The starting design is an antibody Fv that sits against the strands of a TOBE domain-containing protein from Carnobacteriaceae.

Target sequence: QEVYDYPANTFVGGFIGSPAMNFFDVTLDGRHITNGNGLTIEIPEGKLKTLREKGYGDNSKLTFGIRPEDIHSESIALSTYPGSIVNAKVVVSELLGAETMLYSQVGDFEFIARVDARDYHRPGEEIQLAFNMSKSHFFDPETTEVIR

Starting design: VH: DVQLQESGPSLVKPSQTLSLTCSVTGDSRSSLFWSWIRKFPGNRLEYMGYVFGFGGTKYNPSLKSRISITRDTSKNQYYLDLNSVTTEDTATYYCANILRGYWGQGTLVTVSA VL: DIVLTQSPATLSVTPGNSVSLSCRASQSISDALHWYQQKSHESPRLLIKYATTLNSGIPSRFSGSGSGTDFTLSINSVETEDFGMYFCQQNYGAQWTFGGGTKLEIK

Predicted structure:
Amino acid sequence: QEVYDYPANTFVGGFIGSPAMNFFDVTLDGRHITNGNGLTIEIPEGKLKTLREKGYGDNSKLTFGIRPEDIHSESIALSTYPGSIVNAKVVVSELLGAETMLYSQVGDFEFIARVDARDYHRPGEEIQLAFNMSKSHFFDPETTEVIR
Amino acid sequence: DVQLQESGPSLVKPSQTLSLTCSVTGDSRSSLFWSWIRKFPGNRLEYMGYVFGFGGTKYNPSLKSRISITRDTSKNQYYLDLNSVTTEDTATYYCANILRGYWGQGTLVTVSA
Amino acid sequence: DIVLTQSPATLSVTPGNSVSLSCRASQSISDALHWYQQKSHESPRLLIKYATTLNSGIPSRFSGSGSGTDFTLSINSVETEDFGMYFCQQNYGAQWTFGGGTKLEIK
Repeated sequence: QEVYDYPANTFVGGFIGSPAMNFFDVTLDGRHITNGNGLTIEIPEGKLKTLREKGYGDNSKLTFGIRPEDIHSESIALSTYPGSIVNAKVVVSELLGAETMLYSQVGDFEFIARVDARDYHRPGEEIQLAFNMSKSHFFDPETTEVIR
Repeated sequence: DVQLQESGPSLVKPSQTLSLTCSVTGDSRSSLFWSWIRKFPGNRLEYMGYVFGFGGTKYNPSLKSRISITRDTSKNQYYLDLNSVTTEDTATYYCANILRGYWGQGTLVTVSA
Repeated sequence: DIVLTQSPATLSVTPGNSVSLSCRASQSISDALHWYQQKSHESPRLLIKYATTLNSGIPSRFSGSGSGTDFTLSINSVETEDFGMYFCQQNYGAQWTFGGGTKLEIK
């Protein structure tokens, strides 16, 4: 559980989990991370403080990680996390029993959201997805080590 | 700089299996969709299929009984196997992440006795 | 599955003039239509994503329009480097398909 919730580096985060963690190349900009191409997400205060204390400031490149199960499509999540909503295009939607895997794009970035089967969306739909940033992970892009 | 490179035989005999490898370098591991496409003489493109996520596949129905697309994430390689080839399978074969616009250079495979 | 019909098959144009290329889908595909250029002995090059979005690094003389079943690629003031094959491609259905292509050639 410790390794799953607190991976030490991007290799561990990418290895542990089914499906594995999503990774995004982002830049820190004020209170946000951005990829310059449709992804802009507010960073929780505590995580921003940690990033700054570790020497990551504006324009620093970061690897942002978040697990598929921490990305949500239901309306209550959208109202709960208004600063971390991403507009994404669904490319493939895979119904697996009680869950649906939404293989999605934002700009040139591809990622997976694991949502309830009732939140199925058709390929081609543009949808809003809420990222639960309390579950976010940040890694140094050169060393691959987690920043915490 | 993402780069894709196809490799494999340039000549295959009828009834054999055509096996190709796509090697990917420079990818930040954010790509989830990897495709095989072929171009026939006469400039017709055919989407053969793709592998996505952690092993899901979608295949062109006309090829479904003969095609297999697989991946080896540790080597960052993607594979095409096309069984029971005929001369009609002569084409230039491409691997691609079509959603991001990355393509290999293509490899001509001739099926001939 | 979803058939993409491109017209015309060949389009002859004098450099400096503008052209439009058509792609028609056999059923509605929303905006899930992409445009590619392929020159002789080169790999396909992505021009337009999702009907209207210009891909990074593509000259602004290229533009796309349409939704549903009818899509158009426009080239404003064709340059000599633009001659070659153009393909539309859809990713709406489970089976992704290409159109038959339009050859753009010098008049």

All structures and binding changes described here are computed predictions, not experimental observations. Binder residues carry H: (heavy chain) or L: (light chain), target residues have no prefix, and numbering is sequential along each chain.

H:L32 lies against E110, F111 and I112, and its backbone hydrogen-bonds to E110. H:F33 covers V91, V92, Y103 and E110, while H:F52 meets V92, E94 and Y103. H:L99 and L:W96 also rest on V91. Among the polar contacts, H:R100 hydrogen-bonds to the D108 backbone, and salt bridges join L:K49 to D108 and L:D31 to K89. This design is the reference until a mutant improves on it.

The first mutant combines L to F at position H:32 with F to V at H:33, and predicted binding is much weaker. H:F32 keeps I112 and reaches Y103 but no longer packs against E110 or F111. H:V33 makes a backbone hydrogen bond to E110 but loses all the ring's packing. Uncovering that largely hydrophobic patch is a plausible cost, though either substitution could contribute.

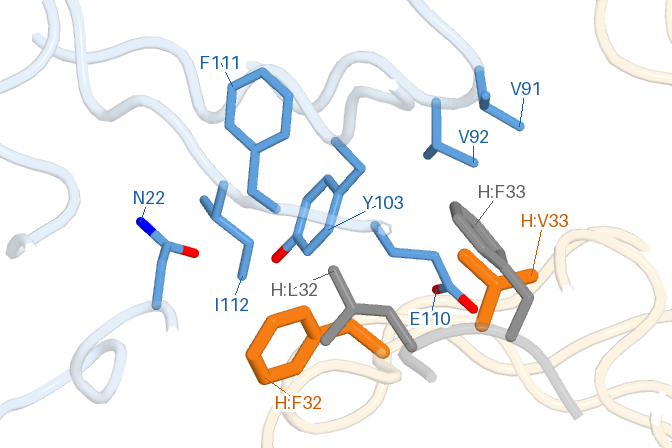
L to F at H:32 and F to V at H:33, with old side chains gray, new ones orange, and target residues including V91, Y103 and I112 blue. Only one of the repeated predictions is pictured each time, with dashes for its possible hydrogen bonds; the text counts only contacts that most of the models share.

G to S at position H:53 is predicted to weaken binding. The glycine grazes Y103, whereas the serine finds no lasting partner. Neighbouring H:F52 loses V92 and E94, and H:F54 loses A20, suggesting a disturbance of the loop that outweighs a new hydrogen bond from L:Y92 to R122.

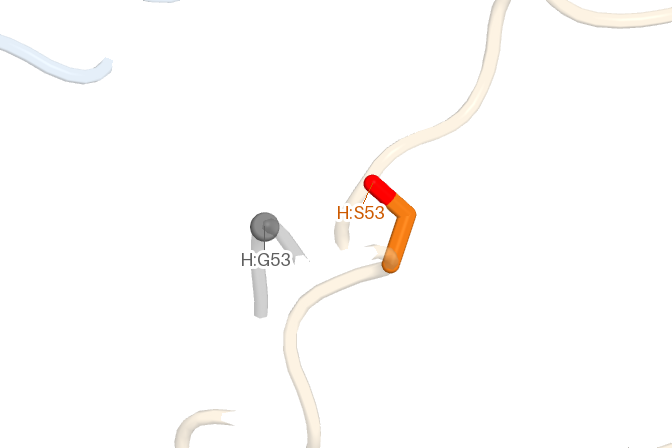
G to S at H:53, with the old binder laid onto the new pose and no target residue near enough to draw.

With S to N at position H:28, predicted binding is essentially unchanged. Neither residue holds a contact with the target. New packing elsewhere, of H:L99 against E110 and L:Y92 against G124, brings no clear benefit, and the substitution is not kept.

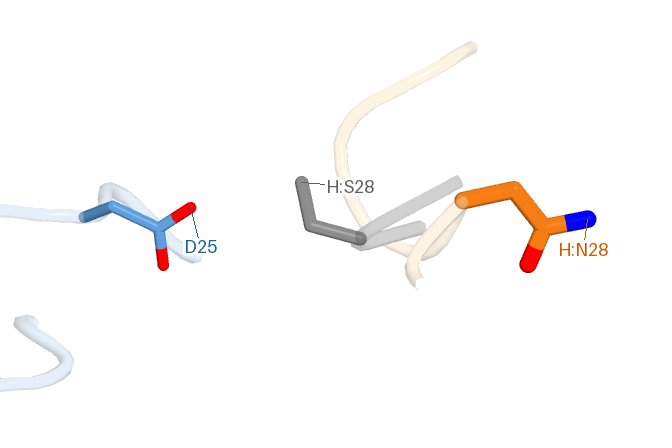
S to N at H:28, shown with target D25.

Pairing L to V at position H:32 with W to V at L:96 gives a large predicted loss. The mutant cannot be placed reliably on the target, so its contacts are unknown. In the reference, the leucine reaches F111 and I112 and the tryptophan meets V91. Valine is hydrophobic too, but may be too short at either site.

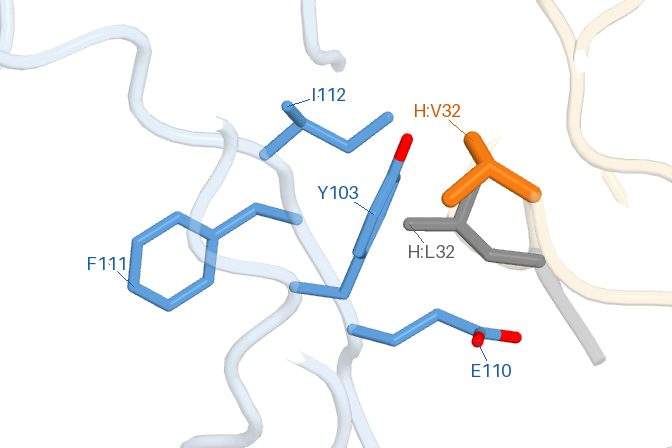
L to V at H:32, with target Y103, E110, F111 and I112.

G to D at position H:55 is predicted to stabilize the complex, and this mutant becomes the reference. Neither glycine nor aspartate steadily touches the target. H:L99 gains E110, while H:F54 leaves P19 and A20. Replacing a flexible glycine may alter the loop's preferred shape, but the contacts do not explain the gain.

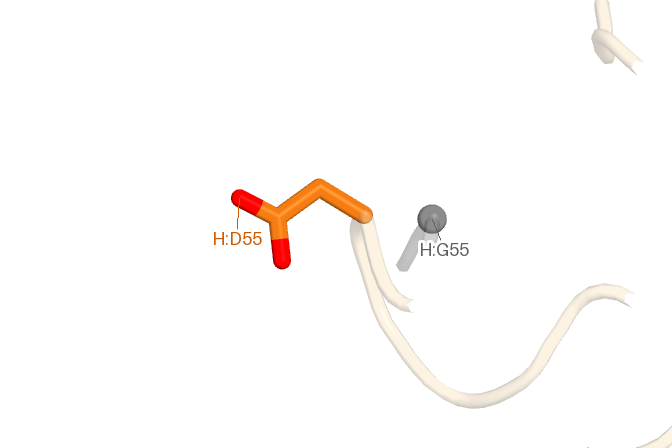
G to D at H:55, with no target residue close enough to show.

The next mutant carries R to A at position H:29, F to M at H:33 and R to Y at H:100, and is predicted to destabilize the complex greatly. No dependable bound arrangement emerges. In the reference, H:R29 leans on F23, H:F33 covers the patch around V91 and Y103, and H:R100 engages D108 and E110. Losing the ring at H:33 and the positive charge beside those acidic residues could both matter.

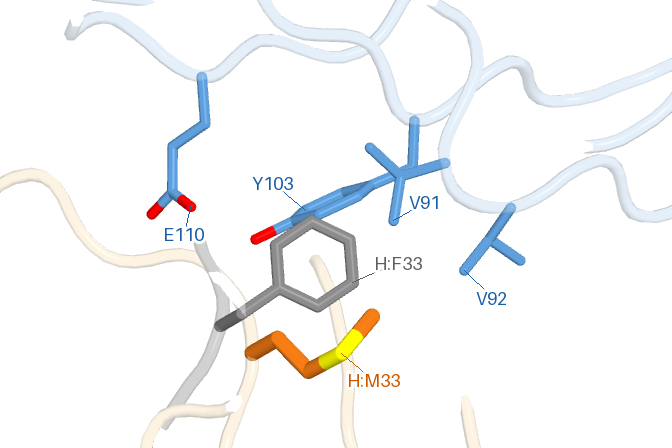
F to M at H:33, with target V91, V92, Y103 and E110.

Together, L to R at position H:32, F to W at H:52 and G to S at H:53 make predicted binding much weaker. Yet new contacts form: H:R32 hydrogen-bonds to the backbone of A20 and M21, and H:W52 hydrogen-bonds to E94 and reaches M101 and I112. H:S53 only brushes P19 and I112. Meanwhile, H:32 gives up F111, H:52 gives up V92, and the unchanged H:F33 loses V91 and E110. The larger side chains may win their new contacts at the expense of more valuable central ones.

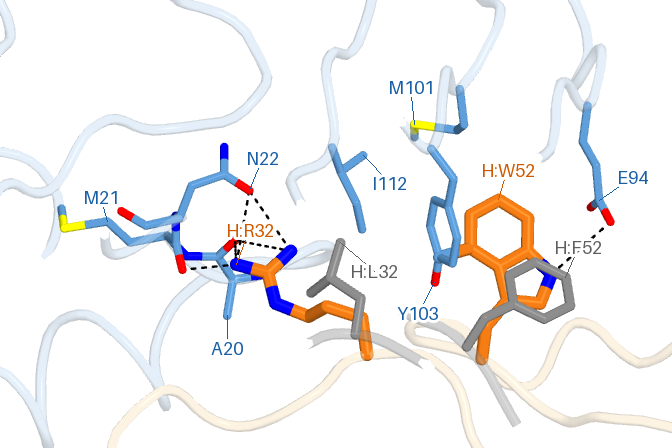
L to R at H:32 and F to W at H:52, with target residues including A20, M21, E94 and Y103.

A large predicted loss follows R to V at position H:29, S to H at H:31 and R to K at H:100. How this mutant binds is uncertain. Previously H:R29 meets F23, H:S31 skims E110 and H:R100 bonds to the D108 backbone. Lysine keeps the charge but lacks arginine's flat, hydrogen-bonding guanidinium group, which may matter, though the other substitutions could equally be responsible.

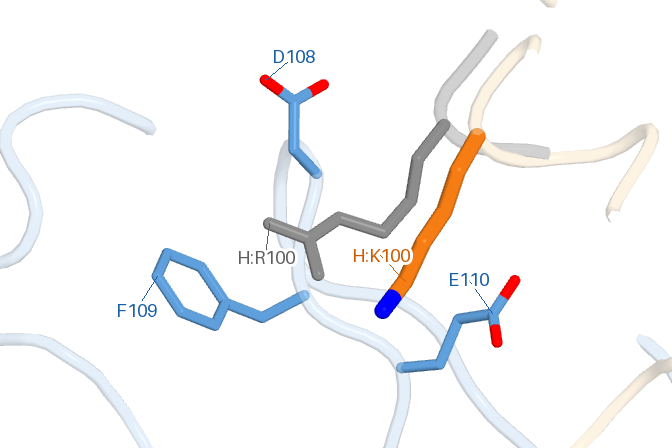
R to K at H:100, with target D108, F109 and E110.

L to Y at position H:99 with Y to E at L:50 is predicted to weaken binding sharply. Again there is no trustworthy placement to inspect. In the reference, H:L99 fits against V91 and E110, and L:Y50 lies along K89. Tyrosine may crowd the leucine's site, while glutamate, although it could pair with lysine, removes an aromatic surface.

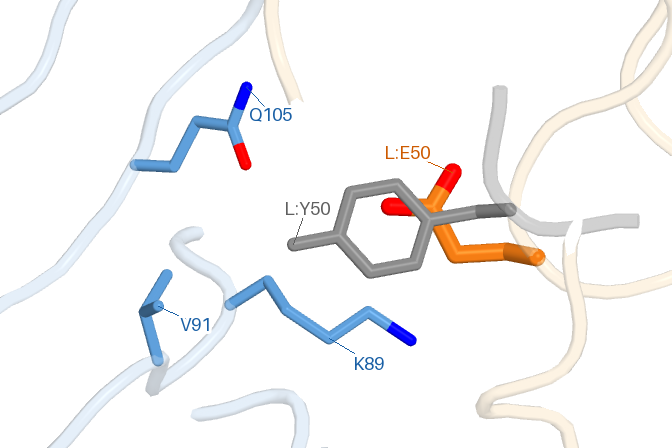
Y to E at L:50, with target K89, V91 and Q105.

With S to N at position H:30 and A to S at L:32, predicted binding is stronger, and both join the reference. H:N30 retains the serine's packing against F109 and its main-chain hydrogen bond with E110, and adds a hydrogen bond to D25. L:S32 lightly touches G124, where alanine has no steady partner. H:R29 also gains a salt bridge to D25, and H:L99 packs against Q105. The longer amide may help secure the loop near D25, but neither substitution is tested alone.

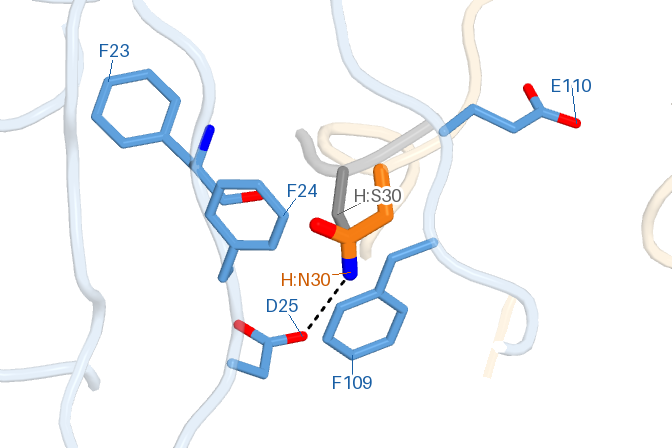
S to N at H:30, with target F23, F24, D25, F109 and E110.

Combining F to Y at position H:52, G to S at H:53 and I to T at H:98 brings a predicted gain, and all three are carried forward. H:Y52 preserves the ring's contacts with V92, E94 and Y103 and adds a hydrogen bond to E94, as suits a hydroxyl beside a carboxylate. H:S53 settles against Y103, which glycine only grazes, and H:98 has no steady contact before or after. Serine at H:53 is a predicted loss on its own in the starting design, so its effect may depend on its neighbours, or the other substitutions may outweigh it.

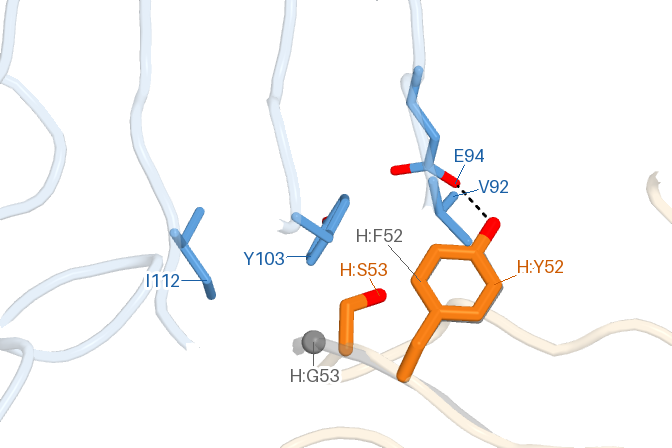
F to Y at H:52 and G to S at H:53, with target V92, E94, Y103 and I112.

R to G at position H:29, S to H at H:31 and Y to M at L:50 are together predicted to destabilize the complex severely. Glycine loses the D25 salt bridge and most of the contact with F23, while histidine, like serine, only skims E110. Methionine loses the hydrogen bond to Q105 and scarcely reaches K89. The binder shifts, and H:N30 leaves F109 and E110. New contacts, including a hydrogen bond from L:S32 to K89, apparently cannot compensate.

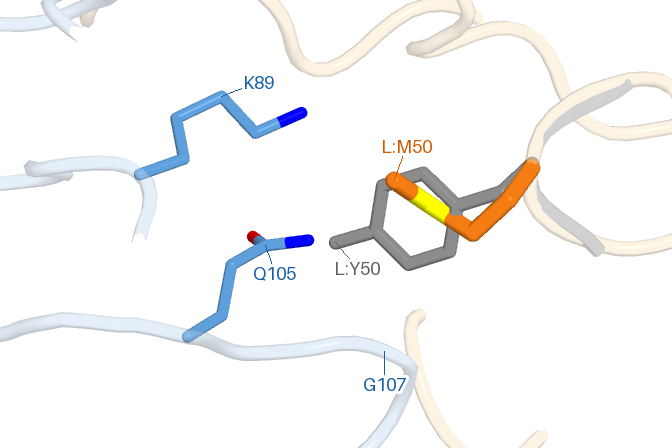
Y to M at L:50, with target K89, Q105 and G107 and the old binder laid onto the new pose.

S to A at position H:53 leaves predicted binding about the same, so the reference keeps serine. Alanine also rests against Y103, suggesting that the serine hydroxyl contributes little here. Elsewhere, H:R100 gains packing with F109 and H:F33 loses packing with E110.

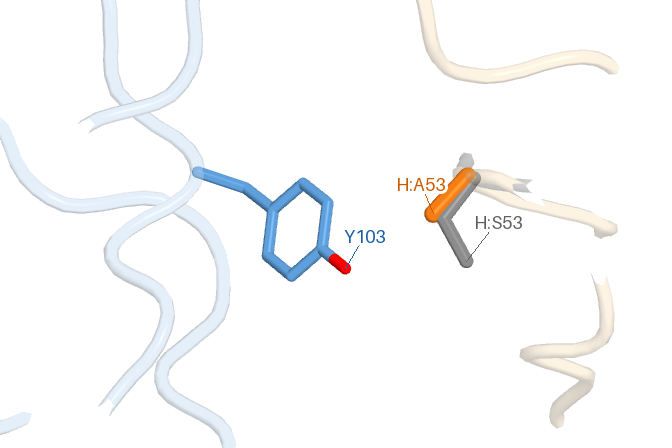
S to A at H:53, with target Y103.

For L to I at position H:99, R to Q at H:100 and K to R at L:49, predicted binding is weaker. Isoleucine keeps Q105 but trades V91 for E110. Glutamine preserves the arginine's contacts and adds a hydrogen bond to E110, while L:R49 keeps the D108 salt bridge and bonds to the G107 backbone. H:F33 loses its packing with E110. The added hydrogen bonds may not repay the lost packing and positive charge.

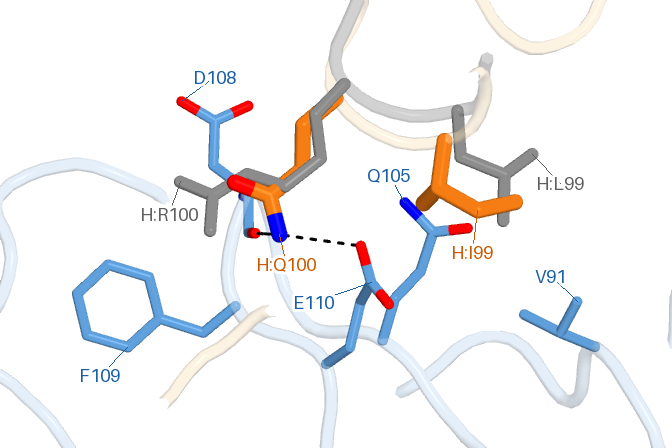
R to Q at H:100 and L to I at H:99, with target V91, Q105, D108, F109 and E110.

The best design therefore carries H:N30, H:Y52, H:S53, H:D55, H:T98 and L:S32. Its predicted binding is much stronger than that of the starting design, and its interface is modelled with confidence.

Final design: VH: DVQLQESGPSLVKPSQTLSLTCSVTGDSRNSLFWSWIRKFPGNRLEYMGYVYSFDGTKYNPSLKSRISITRDTSKNQYYLDLNSVTTEDTATYYCANTLRGYWGQGTLVTVSA VL: DIVLTQSPATLSVTPGNSVSLSCRASQSISDSLHWYQQKSHESPRLLIKYATTLNSGIPSRFSGSGSGTDFTLSINSVETEDFGMYFCQQNYGAQWTFGGGTKLEIK

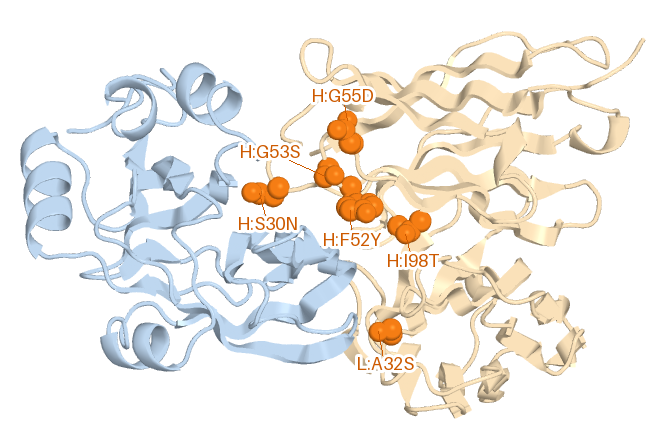
The whole final complex, with the target pale blue, the binder pale orange and side chains that differ from the start as orange spheres.

Against this target, the predictions favor a closely fitted hydrophobic centre: leucine at H:32 against F111 and I112, phenylalanine at H:33 over V91, V92 and Y103, and H:L99 and L:W96 on V91. Backbone hydrogen bonds tie the first heavy-chain loop to E110. Tyrosine at H:52 offers both packing and a hydrogen bond to E94, and beside it serine or alanine serves at H:53. Aspartate is favored over glycine at H:55 without any steady contact.

Around that centre, the favored design matches the target's charges, with H:R29 at D25, H:R100 and L:K49 at D108, and L:D31 at K89. L:Y50 links K89 and Q105, and H:N30 supplies a hydrogen bond, which goes to the F23 backbone in the final model. The predictions disfavor mutants that resize the central side chains, remove the arginines at H:29 or H:100, or replace L:Y50, even when new hydrogen bonds appear. Those substitutions all come in combinations, so the warning is firmer for each group than for any single position.